The target is a bacterial BolA-like protein. Its binding site here spans a lysine-rich helical surface, a short loop and the adjoining strand, and the binder is a helical miniprotein of 72 residues.

Target sequence: MSLYSEIIDSLNKSIDPENIFLENESAMHNVPPDSETHFKLVIVADDFIGMSKLNRHKVIYKTLSEIMKKIHALSIQAFTKDEYKSNPIILNSPDCSKKHP

Starting binder: SARERRVKMLVREMRRILRAMERFIEAGDADRLVPKYMELMNLKGLFRRDFPKNPYAQQVLREAEEVEKKGP

This is the structural model for those sequences.
Amino acid sequence: MSLYSEIIDSLNKSIDPENIFLENESAMHNVPPDSETHFKLVIVADDFIGMSKLNRHKVIYKTLSEIMKKIHALSIQAFTKDEYKSNPIILNSPDCSKKHP
Amino acid sequence: SARERRVKMLVREMRRILRAMERFIEAGDADRLVPKYMELMNLKGLFRRDFPKNPYAQQVLREAEEVEKKGP
Repeated sequence: MSLYSEIIDSLNKSIDPENIFLENESAMHNVPPDSETHFKLVIVADDFIGMSKLNRHKVIYKTLSEIMKKIHALSIQAFTKDEYKSNPIILNSPDCSKKHP
Repeated sequence: SARERRVKMLVREMRRILRAMERFIEAGDADRLVPKYMELMNLKGLFRRDFPKNPYAQQVLREAEEVEKKGP
């Protein structure tokens, strides 16, 4: 079972997100091929409404506490649905019309 | 040794992060606090993975827990 899959499963169980975007960025670092050491997470969940930016990160790190022992780095952006709609980077990509999953 | 020198360097880096976090907490500067918190969590992971029984790492992890209690 990959760490990628473990991260997705853990987040879905705890936070009930509308969207998860998870990228294995390990190849950008000086690590062996096929490593699962560096991840970038963008997560969209209305569970974050009313939470400070810091508390959203705390909830995510708590959810992933065992996984954090196995990876080297995790970068997090945590949005509510309304905040995510206001972030044109993903909505304006050339493939944006296919952001259906 | 090289390993001992590395853990001491990382402990100094952790303490620098913790001091920055304390300043941002006192200032109410959430925009600067969040990136520092992410740096803290990554470095905690490194200590737990690479130096799990090292007493300097264990001490600085306890220091980190105390600073985390101060956050909003």

All structures and changes in binding described here are computed predictions, with nothing measured at the bench.

The binder's second helix supplies most of the starting interface. Its L33, V34, Y37, M38 and M41 cover a patch formed by target K53, L54, H57, K58 and Y61, while its N42 and R49 reach the target's strand and loop. The binder's terminal P72 also meets the helical patch. Each round is compared with the baseline, the best design up to that point.

Round 1 tries E68->K, which is predicted to bind more weakly. The glutamate, on the binder's third helix, only grazes target K58, and the variant cannot be placed on the target reliably. Reversing a charge near that lysine may turn attraction into repulsion.

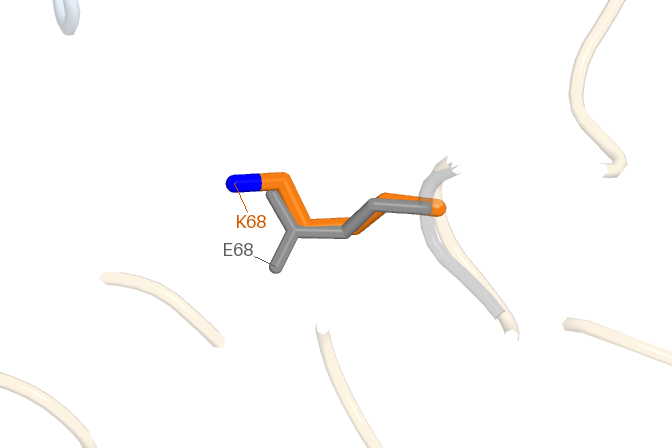
E68->K is overlaid on the earlier design's pose, with the old side chain gray, the new one orange and no target residue (blue in other close-ups) near enough to draw. Here and below, any dashes link polar atoms that lie close in one sampled model; the text counts only contacts that most of the models share.

In round 2, M38->Q + N54->D leaves predicted binding about the same. Binder M38 rests against target H57, Y61, S75 and I76. Glutamine keeps the H57 contact and hydrogen bonds to the I76 backbone, perhaps offsetting the lost packing. Binder position 54, in a loop, has no lasting target contact either way. Neither mutation is kept.

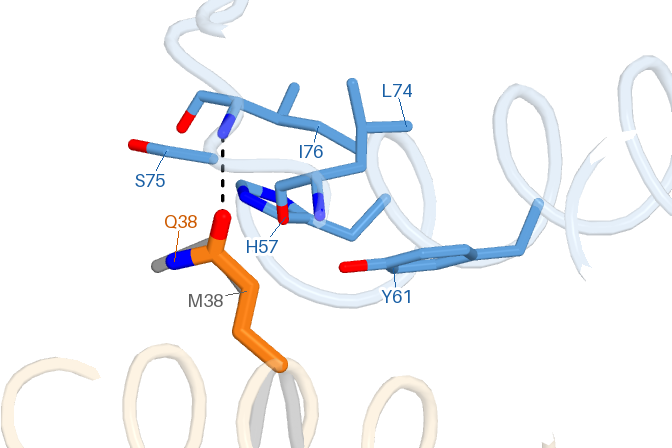
M38->Q is shown with target H57, Y61, L74, S75 and I76.

R49->Y, in round 3, underperforms in silico. The binder's arginine lies against target H72 and hydrogen bonds both to it and to the backbone of target I71. With tyrosine, no dependable binding mode emerges. A rigid ring probably cannot reproduce arginine's flexible reach and hydrogen bonding.

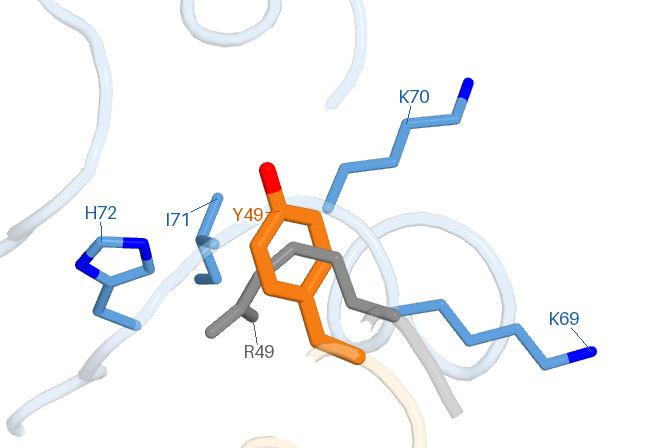
R49->Y appears beside target K69, K70, I71 and H72.

Round 4 brings D31->W, and predicted binding weakens. This aspartate on the binder's second helix just brushes target K53. Tryptophan removes a potentially helpful negative charge and adds bulk, though the variant's placement is too uncertain to say which matters. The starting design remains the baseline.

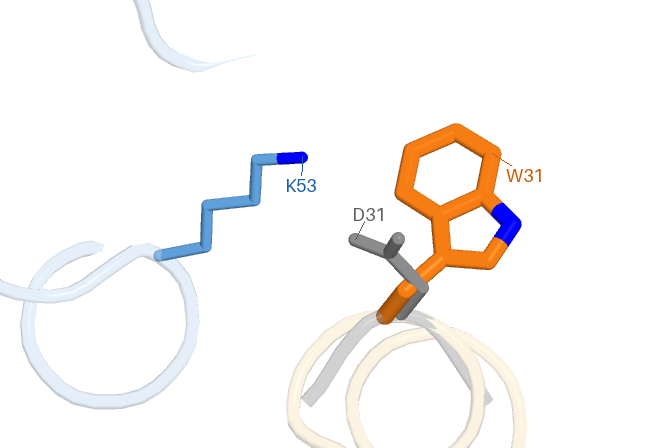
D31->W is overlaid on the earlier design's pose, next to target K53.

With G71->L in round 5, the design is predicted to bind far more tightly. Glycine, in the binder's tail, hardly reaches target K58, whereas leucine settles against both L54 and K58. The likely benefit is hydrophobic packing, since lysine has a greasy stem beneath its charged tip. Binder L33 loosens from target L54 and binder M38 leaves target S75, but the mutant becomes the baseline.

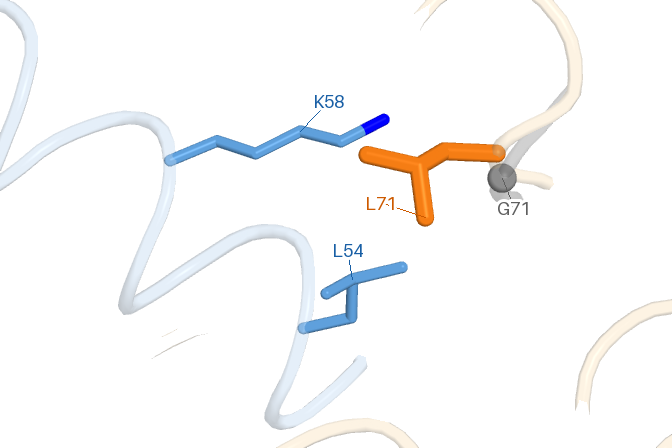
G71->L is shown with target L54 and K58.

Round 6 tests Y37->W, which underperforms by a wide margin in silico. Both rings sit against target L54, H57, K58 and Y61, in the middle of the helical patch. Elsewhere, however, binder R49 loses its hydrogen bond to the target I71 backbone, and binder L71 comes away from target K58. The larger ring may nudge the whole binder out of position.

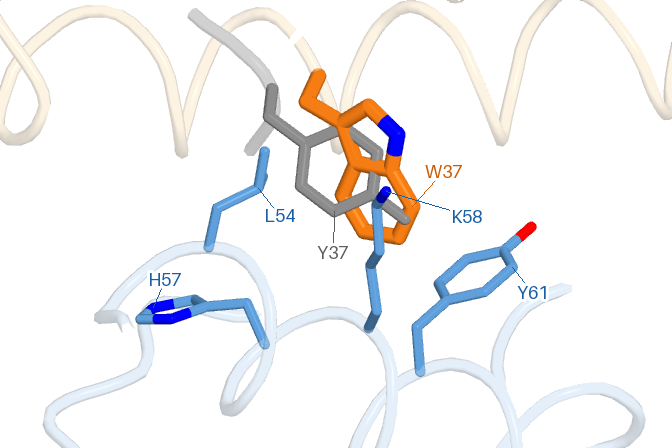
Y37->W is drawn among target L54, H57, K58 and Y61.

In round 7, L71->F is predicted to bind more weakly. Phenylalanine still touches target L54 and K58, but binder P72 loses its backbone hydrogen bond to K58, and binder R49 stops packing against target H72. The tail seems to accommodate the ring at the expense of other contacts.

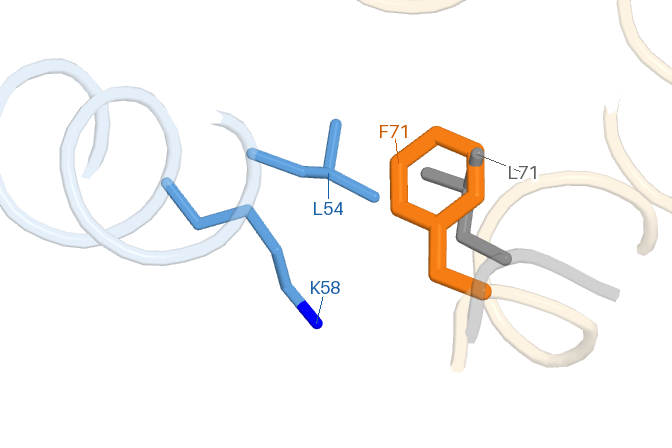
L71->F appears with target L54 and K58.

Round 8 combines A30->M + R48->K, and modelled binding falls sharply. Neither original residue, both on the binder's second helix, consistently touches the target, and the variant has no trustworthy placement. The contacts do not explain this loss, and the two mutations' effects cannot be separated.

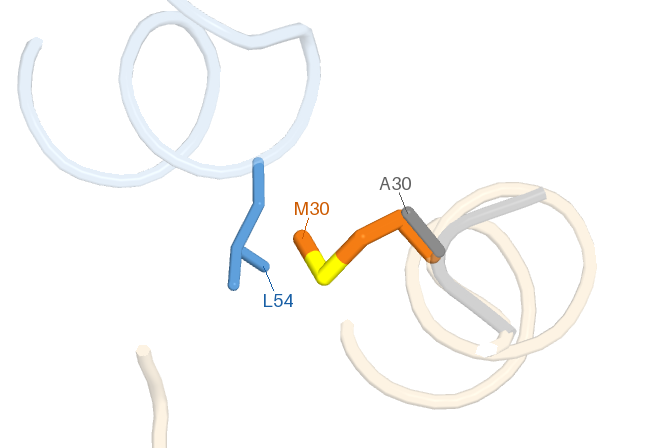
A30->M is overlaid on the earlier design's pose, near target L54.

L71->V, in round 9, is predicted to bind much more weakly. Leucine's packing against target L54 and K58 gives way to an uncertain complex. Valine is also hydrophobic, but it is shorter and branches close to the backbone. Together with glycine and phenylalanine, it suggests that reach and shape both matter here.

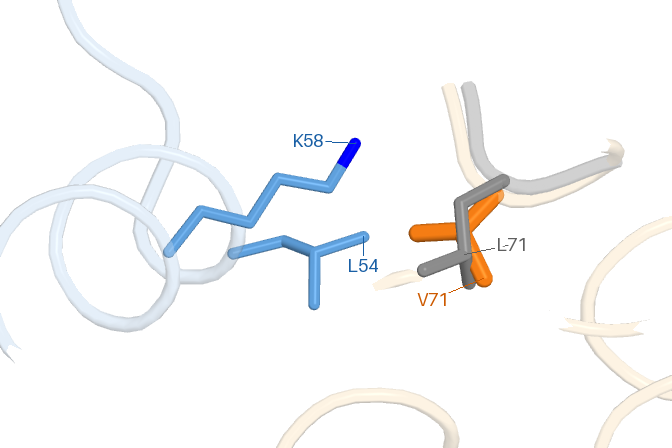
L71->V is shown beside target L54 and K58.

Round 10 introduces M41->R, which badly underperforms in silico. The binder's methionine lies on target Y61, and the arginine variant finds no convincing fit. Methionine's pliable, sulfur-containing chain suits aromatic rings, while a positive charge may be costly to bury on this lysine-rich surface.

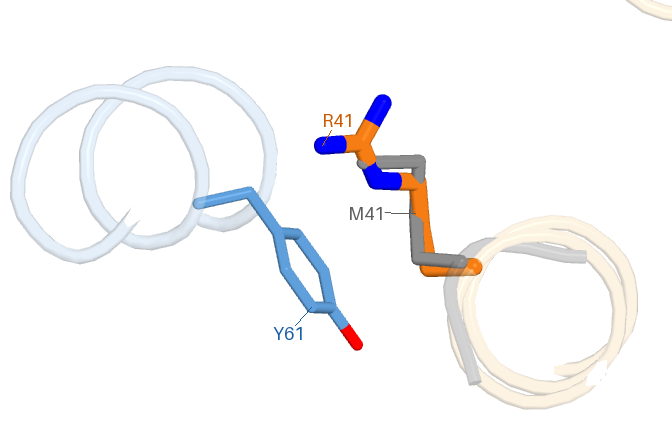
M41->R is drawn with target Y61.

Much weaker binding is predicted for P72->Y in round 11. The binder's terminal proline nestles against target L54 while its backbone hydrogen bonds to target K58. The tyrosine variant cannot be positioned with confidence. Proline's compact, constrained ring may hold the tail in shape for both interactions.

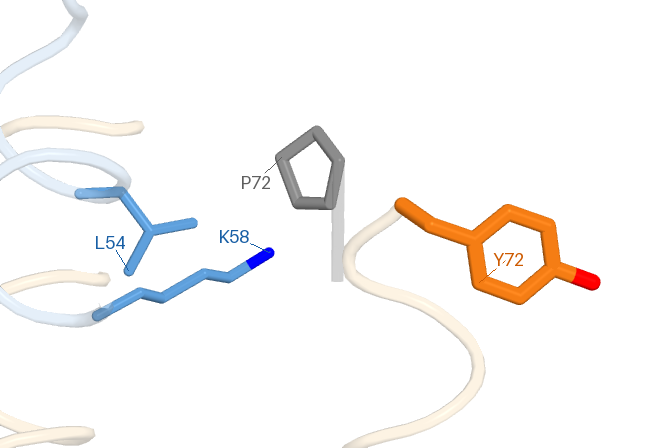
P72->Y is overlaid on the earlier design's pose, with target L54 and K58.

Round 12 pairs V34->D + L71->D and falls far below the baseline in silico. Binder V34 contacts target K53, L54 and H57, and binder L71 covers target L54 and K58. With the aspartates, the bound arrangement is unclear. Despite the nearby lysines, charges are probably poor replacements for nonpolar packing around L54, although neither mutation can be blamed alone.

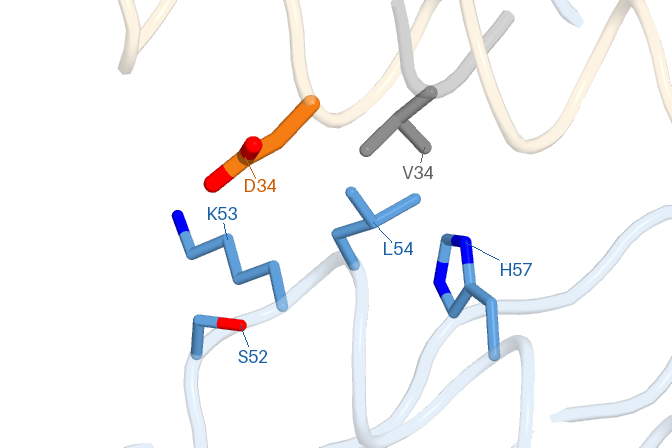
V34->D appears with target S52, K53, L54 and H57.

In round 13, L33->W is expected to bind far more weakly. Binder L33 only skims target L54 in the baseline, and tryptophan yields no reliable complex. So slight a contact explains little, though the big ring might crowd the interface or disturb the binder's own fold.

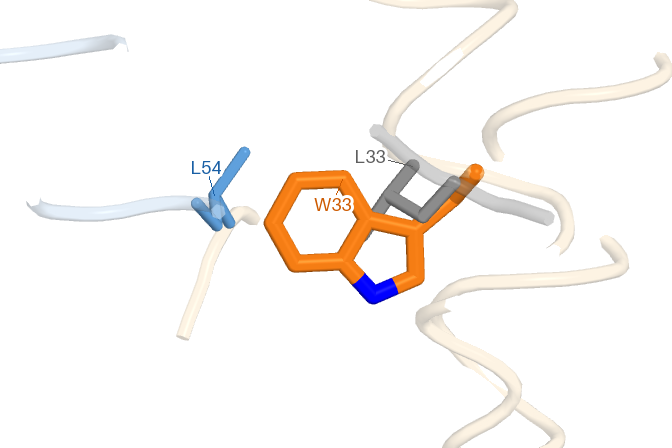
L33->W is overlaid on the earlier design's pose, beside target L54.

Round 14 makes the mutation V34->L, which outperforms the baseline in silico. Leucine meets the same target residues as valine: K53, L54 and H57. Its extra carbon plausibly fills the space between them more snugly while keeping it nonpolar. The mutation joins G71->L in the baseline.

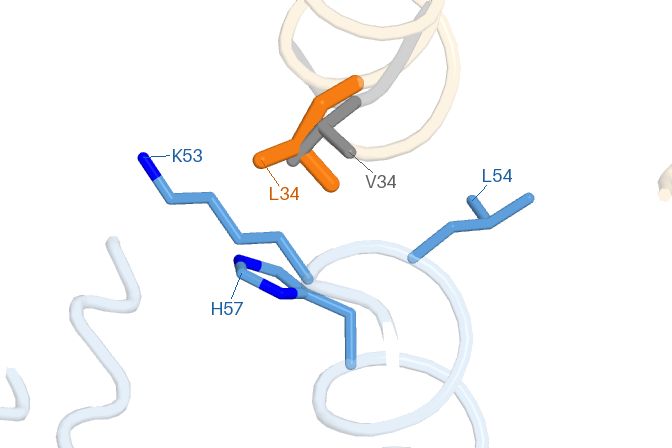
V34->L is shown with target K53, L54 and H57.

L34->G, in round 15, is predicted to bind more weakly. Without a side chain, this position nearly loses touch with target K53, L54 and H57. Binder A30 gains a backbone-to-backbone hydrogen bond with target L54, and binder D31 leans on target K53 and bonds to its backbone. Meanwhile, binder R49 loses its bond to target I71. The helix may tilt into the gap without recovering what leucine provides.

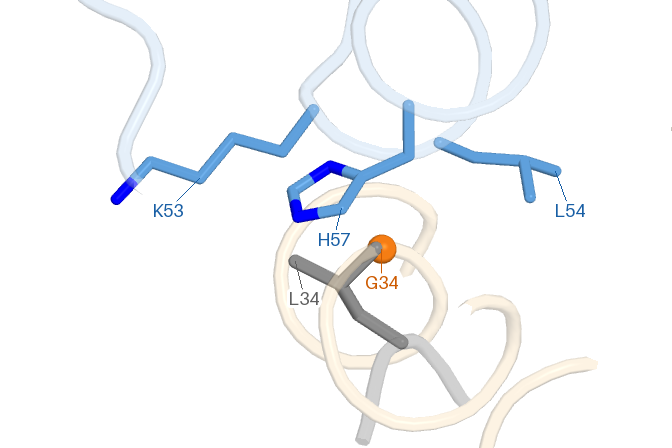
L34->G is drawn beside target K53, L54 and H57.

Round 16 tries N42->D + R48->L, and the pair is predicted to bind more tightly. Binder D42 keeps asparagine's contact with target A73 and its hydrogen bond to the target L74 backbone. Binder L48 now rests on target K69, where arginine had no stable partner. That packing may help, as may lowering the binder's positive charge near the target's lysines, but neither mutation is tested alone. Both enter the baseline.

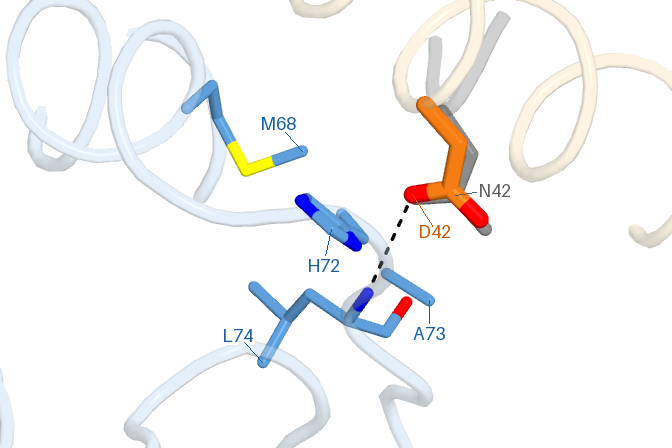
N42->D appears with target M68, H72, A73 and L74.

In round 17, V7->A underperforms in silico. Position 7, on the binder's first helix, has no persistent target contact with either side chain, so the interface offers no explanation. Alanine might weaken the packing among the binder's helices.

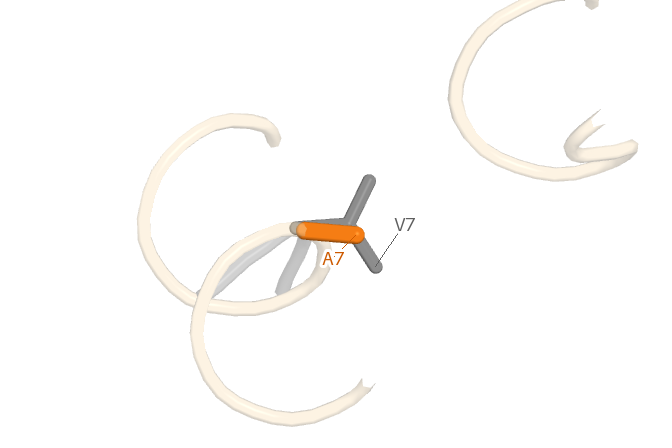
V7->A is shown with no target residue near enough to draw.

Round 18 tests L34->Q, which is predicted to bind far more weakly. Leucine's fit against target K53, L54 and H57 is replaced by a poorly defined complex. Glutamine is similar in size, so polarity is the likely problem: burying an amide here may cost more than leaving the gap that glycine does.

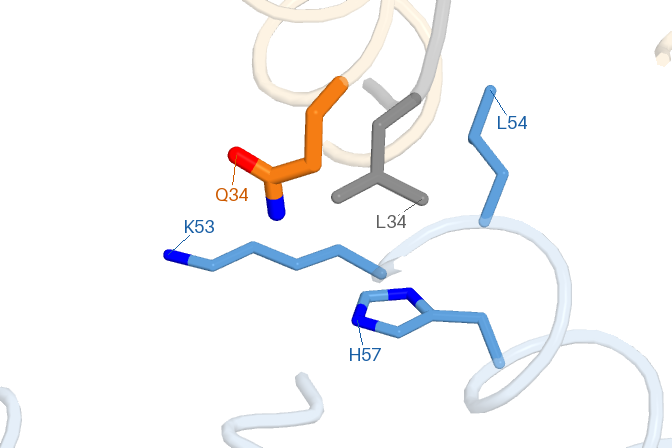
L34->Q is drawn with target K53, L54 and H57.

Y56->E, in round 19, performs on a par with the baseline in silico and is not kept. Neither side chain at this position on the binder's third helix engages the target steadily, which fits the lack of change.

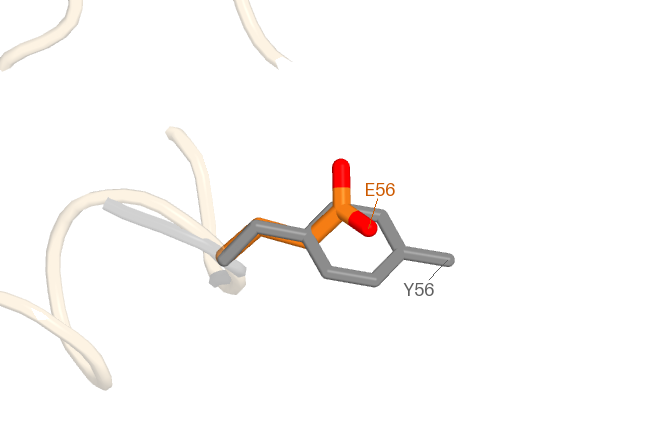
Y56->E is shown with no target residue close enough to include.

The best design overall comes from round 16. It carries V34->L + N42->D + R48->L + G71->L and is predicted to bind far more tightly than the start, with a confidently modelled interface.

Final binder: SARERRVKMLVREMRRILRAMERFIEAGDADRLLPKYMELMDLKGLFLRDFPKNPYAQQVLREAEEVEKKLP

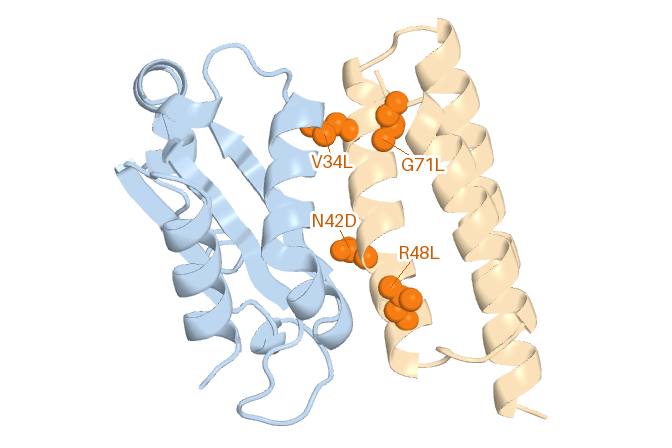
The final complex shows the target in pale blue and the binder in pale orange, with side chains that differ from the start as orange spheres.

For this target, the predictions favor a binder that surrounds target L54 with well-fitted, largely nonpolar side chains. That means leucine at binder positions 34 and 71, tyrosine at 37 and proline at 72, whose backbone also bonds to target K58. Binder M41 covers target Y61, and binder position 38, beside target H57, appears to accept methionine or glutamine.

Toward the target's strand and loop, the favored designs hydrogen bond to its backbone, with aspartate or asparagine at binder position 42 reaching target L74 and arginine at 49 reaching target I71. The best-performing combination there pairs binder D42 with L48, which lies against target K69.

The predictions disfavor aromatic replacements at binder positions 31, 33, 49, 71 and 72, a larger ring at 37, polar residues at 34, undersized ones at 34 or 71, and new positive charges at 41 or 68. Even positions without steady target contact, such as binder V7, deserve care.